The surface this binder covers is a mostly hydrophobic stretch of helices, lined with leucines and aromatic rings, together with the N-terminal loop beside them. It belongs to a serine O-acetyltransferase from Bacillaceae.

Target sequence: MSVFQDFKSYEISKLEYLYRLLFDRGISAVFIYRLSNWCYMHKLTFLAILLKHFNIIVNHCEVAYQAEIGQGFRIYHAIGIVIAKCEIGENFKIFQNSTIGTAPKIGNNVTFFAGSVVNGFINIGNNVQVGANTVVLKDMQDNSKALGGKTQFLDVK

The starting design is a 66-residue minibinder: SRERLRRAMSRYLEGDPSEKDLEELQKEFEALVKESGGSPSSFIDFFIALYFYFVVSIELIFKRNQ

The predicted pose of the binder on its target:
Amino acid sequence: MSVFQDFKSYEISKLEYLYRLLFDRGISAVFIYRLSNWCYMHKLTFLAILLKHFNIIVNHCEVAYQAEIGQGFRIYHAIGIVIAKCEIGENFKIFQNSTIGTAPKIGNNVTFFAGSVVNGFINIGNNVQVGANTVVLKDMQDNSKALGGKTQFLDVK
Amino acid sequence: SRERLRRAMSRYLEGDPSEKDLEELQKEFEALVKESGGSPSSFIDFFIALYFYFVVSIELIFKRNQ
């Protein structure tokens, strides 16, 4: 597997991708995660730990080096993202301030919108969207969307 | 030669470099880093060469240890 396995999903020239590795925190965060996972798979666990910490410092993303994430992984607005040990399919997209706890199994073409939270030993199918500030603690079927509860407007008394 | 380097760089940028391409590029960028690192007036060239050296080196490691 190439360290650039996510490159093709961006549909840009390689020269532009290399430029964005320096200046796009989302692309940088994915790349450093890929390096950390490769180190882990090759029993270089200390390096994997260092790369995970470096990613937190530079890109504000905590992605477990044990996470197994298919190609086309994409981080938008790399700020306050936490991904614990989990299994995720292809073309996963995640937005800022989102959390994946331990340890869901997530399918292909899934999007986690800003502030979304998924946790537990649950199964999330393919082509799923988790809406902004939405908490998912139960299985989700293919081709479904989760939305959080309605905003309440209460008197301050 | 320059023509081999140009062909290797072209394959690299198109996303299909061979292990030989990566080895050749690594050597050339290493030499550029050493050459440009001794001159303050070429710090941009030094940084660019250093960046390509590291990226190519990482890709070479991945290719050798698939």
């Amino acid at each position: 597997m190439s360290v650039f396995q996510d490159f093709k999903s961006y549909e840009i020239s390689k020269l532009e991708y290399l430029y964005r590795l320096l200046f796009d925190r989302g692309i940088s965060a994915v790349f450093i995660y890929r390096l950390s996972n490769w180190c882990y798979m090759h029993k270089l666990t200390f390096l994997a730990i260092l790369l995970k910490h470096f990613n937190i410092i530079v890109n504000h993303c905590e992605v477990a080096y044990q996470a197994e994430i298919g190609q086309g992984f994409r981080i938008y607005h790399a700020i306050g993202i936490v991904i614990a040990k989990c299994e995720i399919g292809e073309n996963f997209k995640i937005f800022q301030n989102s959390t994946i706890g331990t340890a869901p199994k997530i399918g292909n073409n899934v999007t986690f919108f800003a502030g979304s939270v998924v946790n537990g030993f649950i199964n999330i199918g393919n082509n799923v969207q988790v809406g902004a500030n939405t908490v998912v603690l139960k299985d989700m079927q293919d081709n479904s969307k989760a939305l959080g509860g309605k905003t309440q407007f209460l008197d301050v008394k | 030669s320059r023509e081999r380097l140009r062909r290797a760089m072209s394959r690299y940028l198109e996303g299909d470099p061979s292990e030989k391409d990566l080895e050749e590029l690594q050597k050339e960028f290493e030499a550029l880093v050493k050459e440009s690192g001794g001159s303050p007036s070429s710090f941009i060239d030094f940084f660019i060469a250093l960046y390509f050296y590291f990226v190519v080196s990482i890709e070479l490691i991945f290719k050798r240890n698939q």

The binder's third helix does most of the covering, from the target's Leu18 to its Trp38, while the first helix meets target Lys14 and Leu15. All structures and binding effects here are computed predictions, not laboratory measurements. Each variant is built on, and compared with, the best design so far, the incumbent.

The first variant combines L50R, I61A and N65H. Binder Leu50 has no lasting target contact, Ile61 rests on the target's Trp38, and Asn65 only grazes that ring. The predicted effect is positive, and all three substitutions are kept. Ala61 still meets Trp38, while His65 lies against it and makes a backbone hydrogen bond with target His42. That added contact may explain the gain, though no substitution is tested alone.

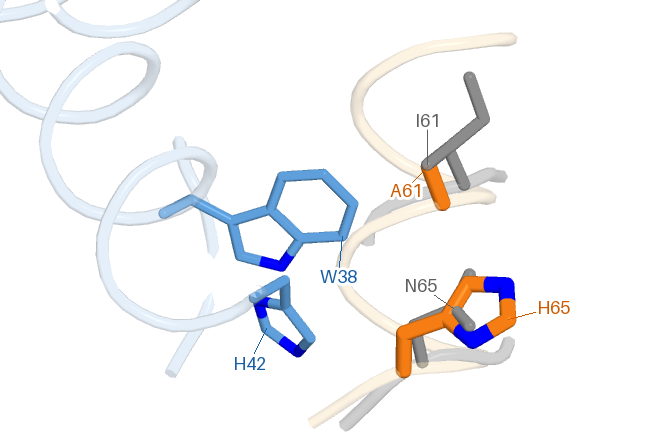
N65H and I61A beside target Trp38 and His42, with old side chains gray, new ones orange and target residues blue. Here and below, any dashes link polar atoms that lie close in one sampled model; the text follows the consensus of the predictions, so the two can differ.

Next come L13F and F62L. Binder Leu13 touches target Lys14 and Leu15, and Phe62 sits among target Ser2, Val3, Leu35 and Trp38. The calculation strongly disfavors the pair and cannot place the binder reliably. Both ends of the interface change, so either could be responsible.

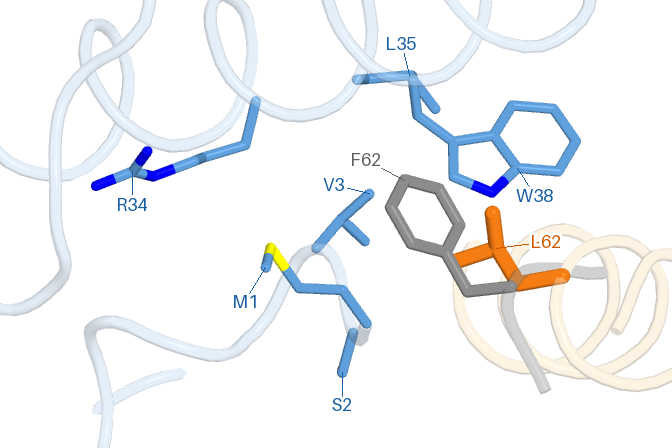
F62L among target Met1, Ser2, Val3, Arg34, Leu35 and Trp38.

L13S changes only the leucine lying against target Lys14 and Leu15. The predicted effect is strongly negative, with no dependable binding geometry. A small polar serine probably cannot replace leucine's hydrophobic contact.

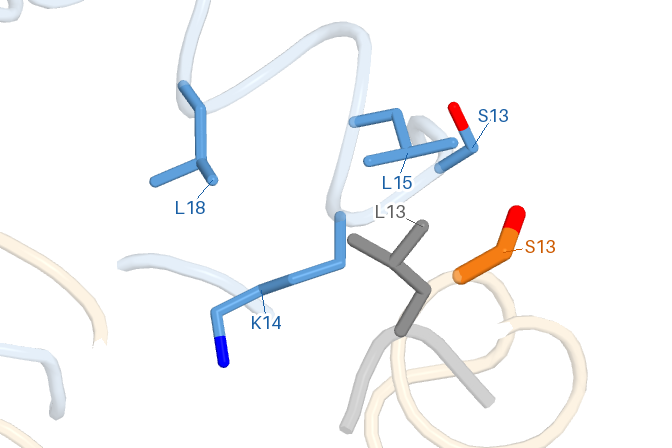
L13S near the target's Ser13, Lys14, Leu15 and Leu18.

F62M and H65Y replace the ring nestled by target Leu35 and the histidine on target Trp38 and His42. This variant is disfavored by the calculation. Met62 loses Leu35, and Tyr65 keeps the backbone hydrogen bond but leaves Trp38, suggesting looser packing at this end.

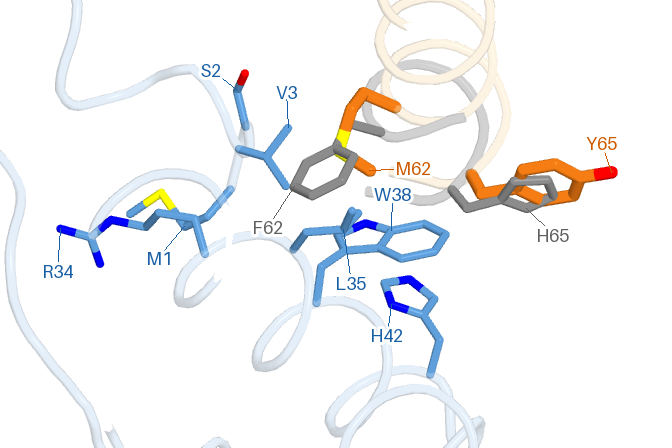
F62M and H65Y with target Met1, Ser2, Val3, Arg34, Leu35, Trp38 and His42.

P17D alters a binder loop proline that just brushes target Lys14. The predicted effect is negative. Asp17 finds no steady partner, and distant contacts with target Phe31 and Leu35 lapse, although one with Leu18 appears. Proline's stiffness may help position the helices.

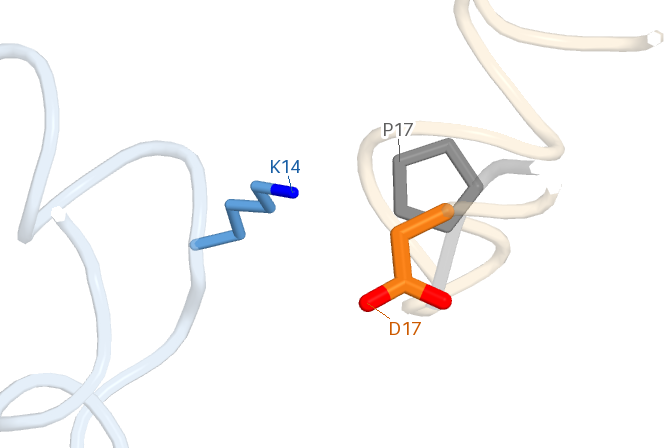
P17D beside target Lys14.

In the binder's third helix, E59P replaces a glutamate that touches target Phe4 and forms a salt bridge with target Lys14. The calculation heavily disfavors it. No trustworthy complex emerges, plausibly because the carboxylate is gone, and proline may also distort the helix.

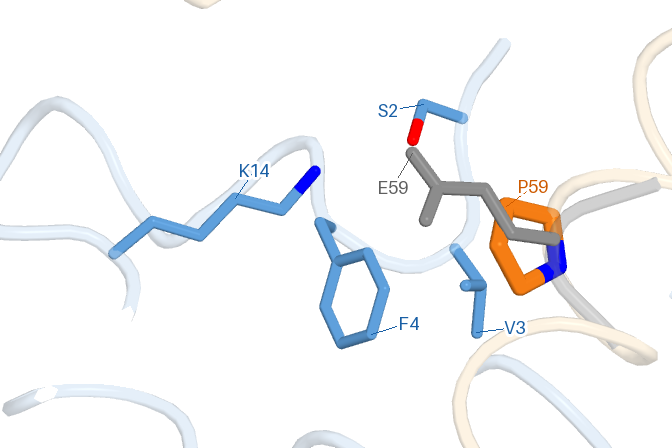
E59P overlaid on the incumbent's pose, with target Ser2, Val3, Phe4 and Lys14.

A61Y and F62W enlarge neighboring binder residues that both contact target Trp38. Here the predicted effect is large and negative, and the binder's placement becomes uncertain. Crowding by either new ring is a reasonable guess.

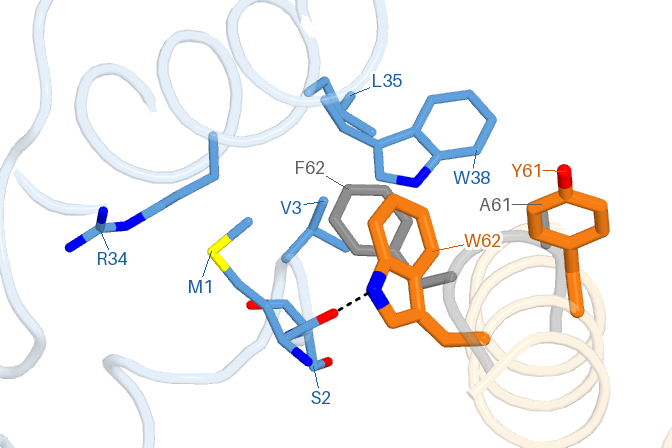
F62W and A61Y with target Met1, Ser2, Val3, Arg34, Leu35 and Trp38.

Y12F removes the hydroxyl from a tyrosine on target Lys14, while I58V shortens an isoleucine touching target Val3, Phe31 and Leu35. The pair is favored by the calculation and joins the incumbent. Phe12 reaches target Phe4 and makes a backbone hydrogen bond with Lys14, and Val58 retains Val3 and Leu35. Binder Tyr51, Phe52 and Val55 settle onto target Leu18, while Glu59 loses its salt bridge. Trimming one or both side chains may let the binder sit more snugly.

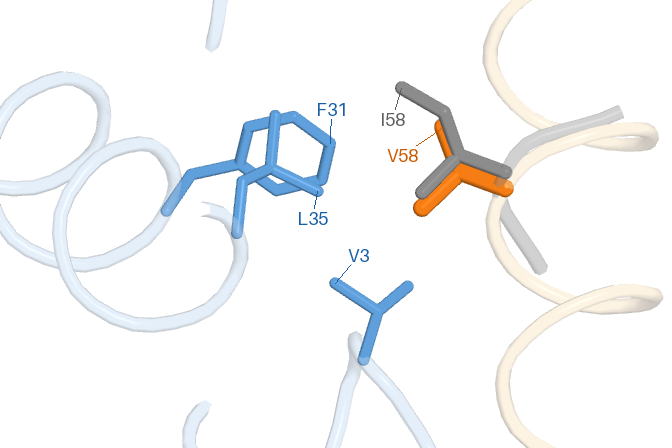
I58V with target Val3, Phe31 and Leu35.

A61N puts an amide where alanine's methyl meets target Trp38. The predicted effect is sharply negative, leaving no credible bound arrangement. Asparagine is more polar and less suited to helices, and either trait could matter.

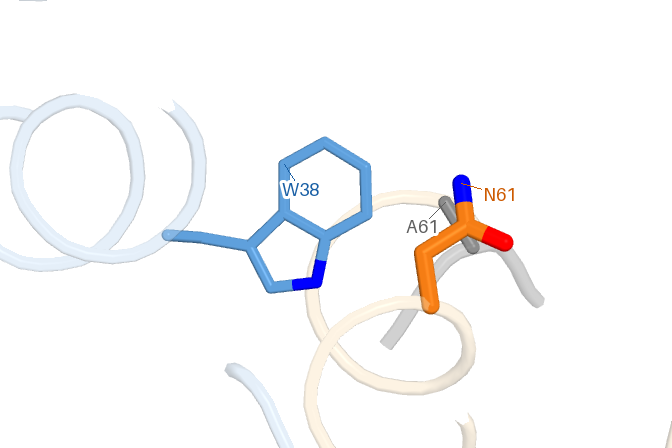
A61N overlaid on the incumbent's pose, beside target Trp38.

E59I replaces the glutamate that now lies along target Ser2, Val3 and Phe4, hydrogen bonding to Ser2 and the backbone of Val3. It is strongly disfavored by the calculation, which finds no clear docking position. Isoleucine's side chain cannot make those hydrogen bonds, a likely cause.

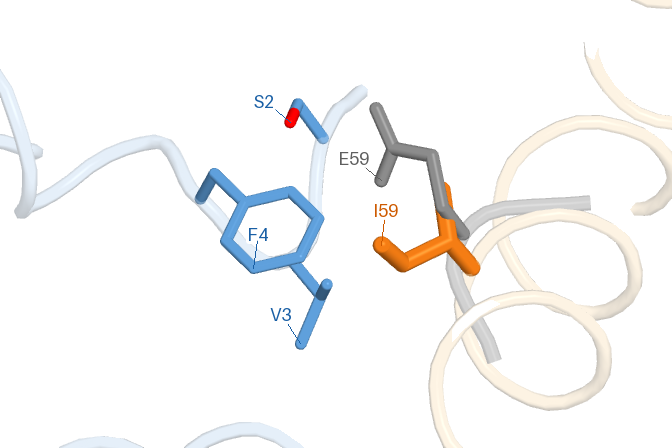
E59I overlaid on the incumbent's pose, with target Ser2, Val3 and Phe4.

V55L lengthens a binder side chain resting on target Leu18. The calculation favors it, making this the new incumbent. Leu55 touches both Leu18 and target Phe4, so its reach appears to fill the space between them. Elsewhere, binder Leu13 regains target Lys14, and Phe62 lets go of target Ser2.

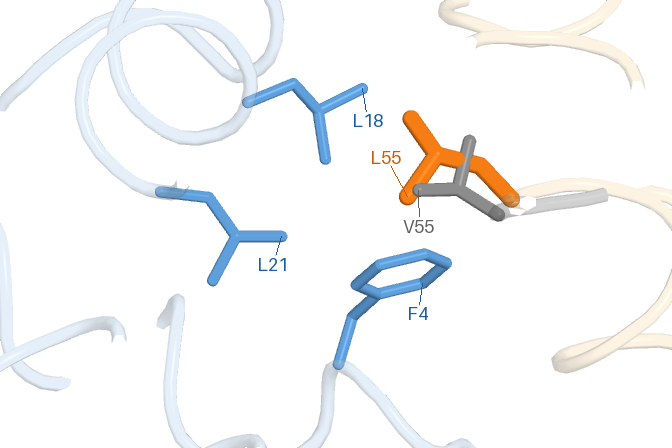
V55L with target Phe4, Leu18 and Leu21.

E59R reverses the charge of the residue bonded to target Ser2 and Val3. The predicted effect is strongly negative, and the complex is poorly defined. Arginine donates hydrogen bonds where the target's loop seems to need an acceptor.

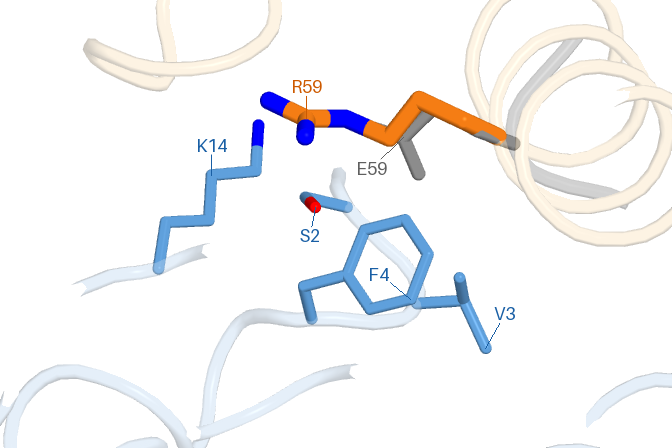
E59R overlaid on the incumbent's pose, with target Ser2, Val3, Phe4 and Lys14.

L13A trims the binder leucine that spans target Lys14 and Leu15. The calculation disfavors it by a wide margin. Ala13 keeps only Leu15, and new third-helix contacts with target Leu15, Tyr19 and Phe31 do not compensate. As with serine, lost hydrophobic bulk is the probable cost.

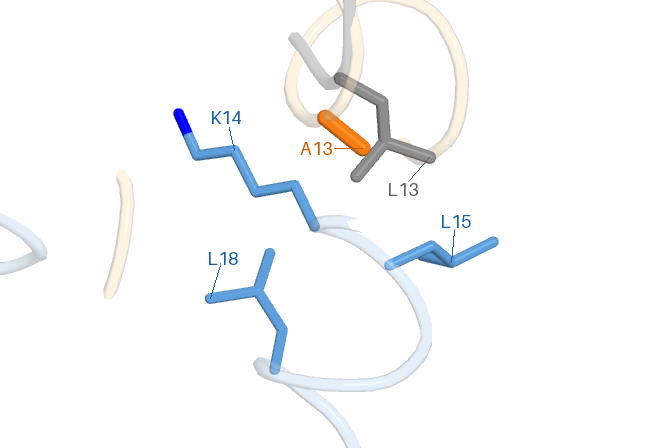
L13A with target Lys14, Leu15 and Leu18.

Q66S shortens the binder's C-terminal residue, which lies against target Met1 and hydrogen bonds to its backbone. A large negative effect is predicted. Ser66 holds no steady contact, presumably lacking the reach, and binder Leu55 slips off target Leu18.

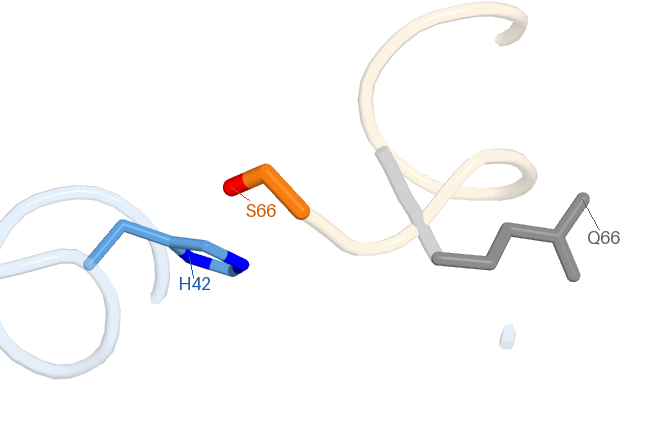
Q66S near target His42, with the incumbent overlaid on the variant's pose.

E30A changes a glutamate in the binder's second helix with no regular target partner. The predicted effect is about neutral, and the incumbent stays. Ala30 does not engage the target either, which probably explains the indifference.

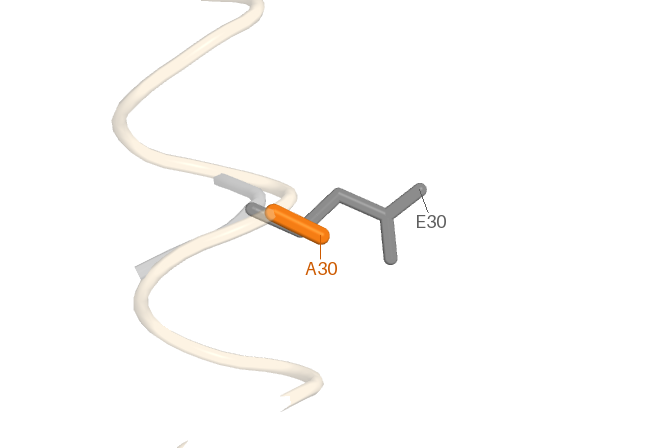
E30A, with no target residue near enough to draw.

L13I, Y51R and F52N arrive together. Leu13 touches target Lys14 and Leu15, Tyr51 rests on target Leu22 and hydrogen bonds to the backbone of target Leu18, and Phe52 leans on Leu18. The calculation strongly disfavors the set and yields no convincing placement. Polar groups facing leucines are a plausible cause, but the change at position 13 could contribute.

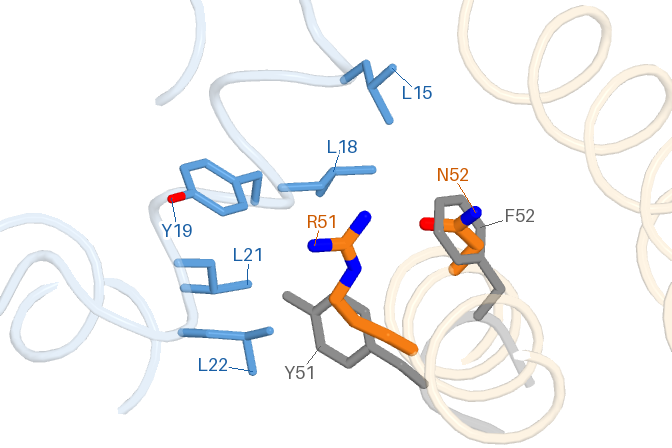
Y51R and F52N overlaid on the incumbent's pose, with target Leu15, Leu18, Tyr19, Leu21 and Leu22.

E59A cuts the glutamate on target Ser2, Val3 and Phe4 back to a methyl. Its predicted effect is strongly negative, with the binding mode unresolved. Since alanine is small and suits helices, the missing carboxylate looks like the common cause at this position.

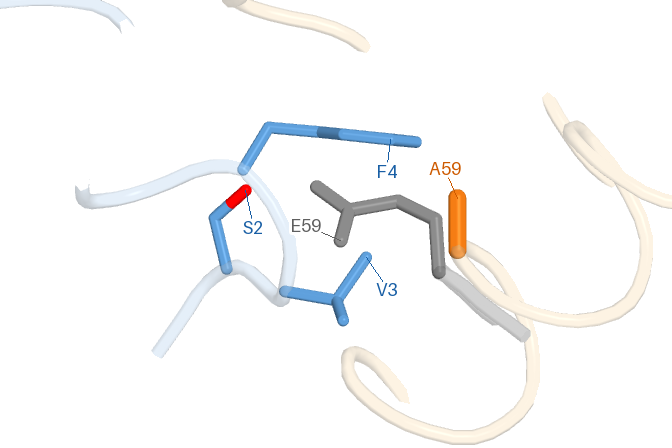
E59A overlaid on the incumbent's pose, with target Ser2, Val3 and Phe4.

G15Y adds a ring to a binder loop position that only skims target Lys14. It is heavily disfavored by the calculation, and no reliable complex results. Contacts do not explain this, though the turn may need glycine's backbone freedom.

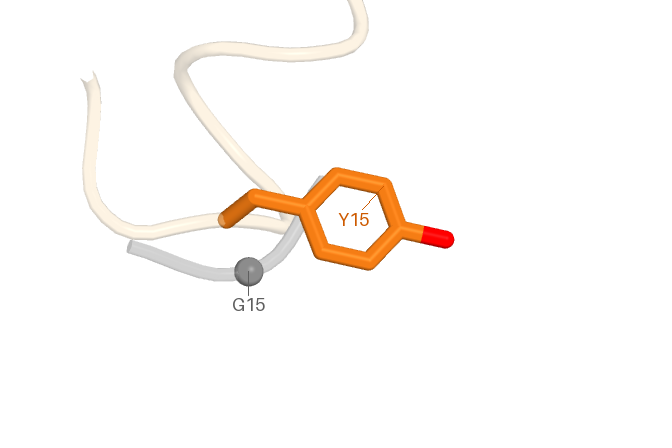
G15Y overlaid on the incumbent's pose, with no target residue near enough to draw.

The best design is the V55L variant, which also carries Y12F, L50R, I58V, I61A and N65H. The calculation strongly favors it over the start and models its interface with confidence.

Final sequence: SRERLRRAMSRFLEGDPSEKDLEELQKEFEALVKESGGSPSSFIDFFIARYFYFLVSVELAFKRHQ

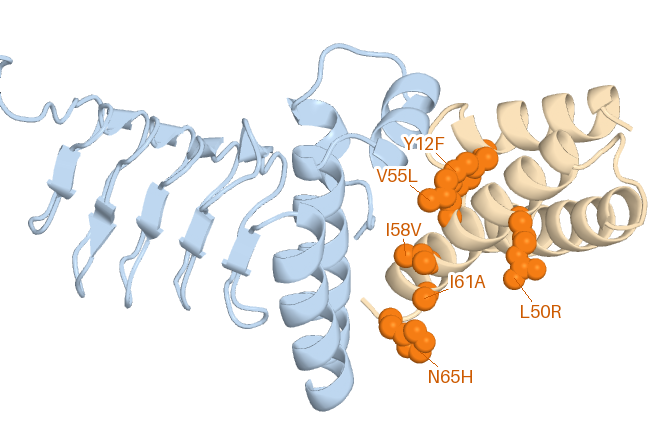
The final complex, with the target pale blue, the binder pale orange and side chains changed from the start as orange spheres.

Against this target, the predictions favor a hydrophobic face with a few precise polar anchors. Binder Phe12, Leu13, Tyr51, Phe52 and Leu55 cover the region around target Phe4, Leu15, Leu18 and Leu22. Leucine is preferred to alanine or serine at 13, and to valine at 55. Farther along, binder Phe54 meets target Phe31, while compact Val58 and Ala61 accompany the Phe62 and His65 rings around target Leu35 and Trp38, although the evidence there comes mostly from combined substitutions.

The clearest polar preference is for binder Glu59, hydrogen bonded to the target's N-terminal loop, with Gln66 long enough to reach target Met1. The predictions argue against removing either anchor, making positions 51, 52 or 61 more polar, resizing Phe62, or disturbing the binder's loop at Gly15 and Pro17.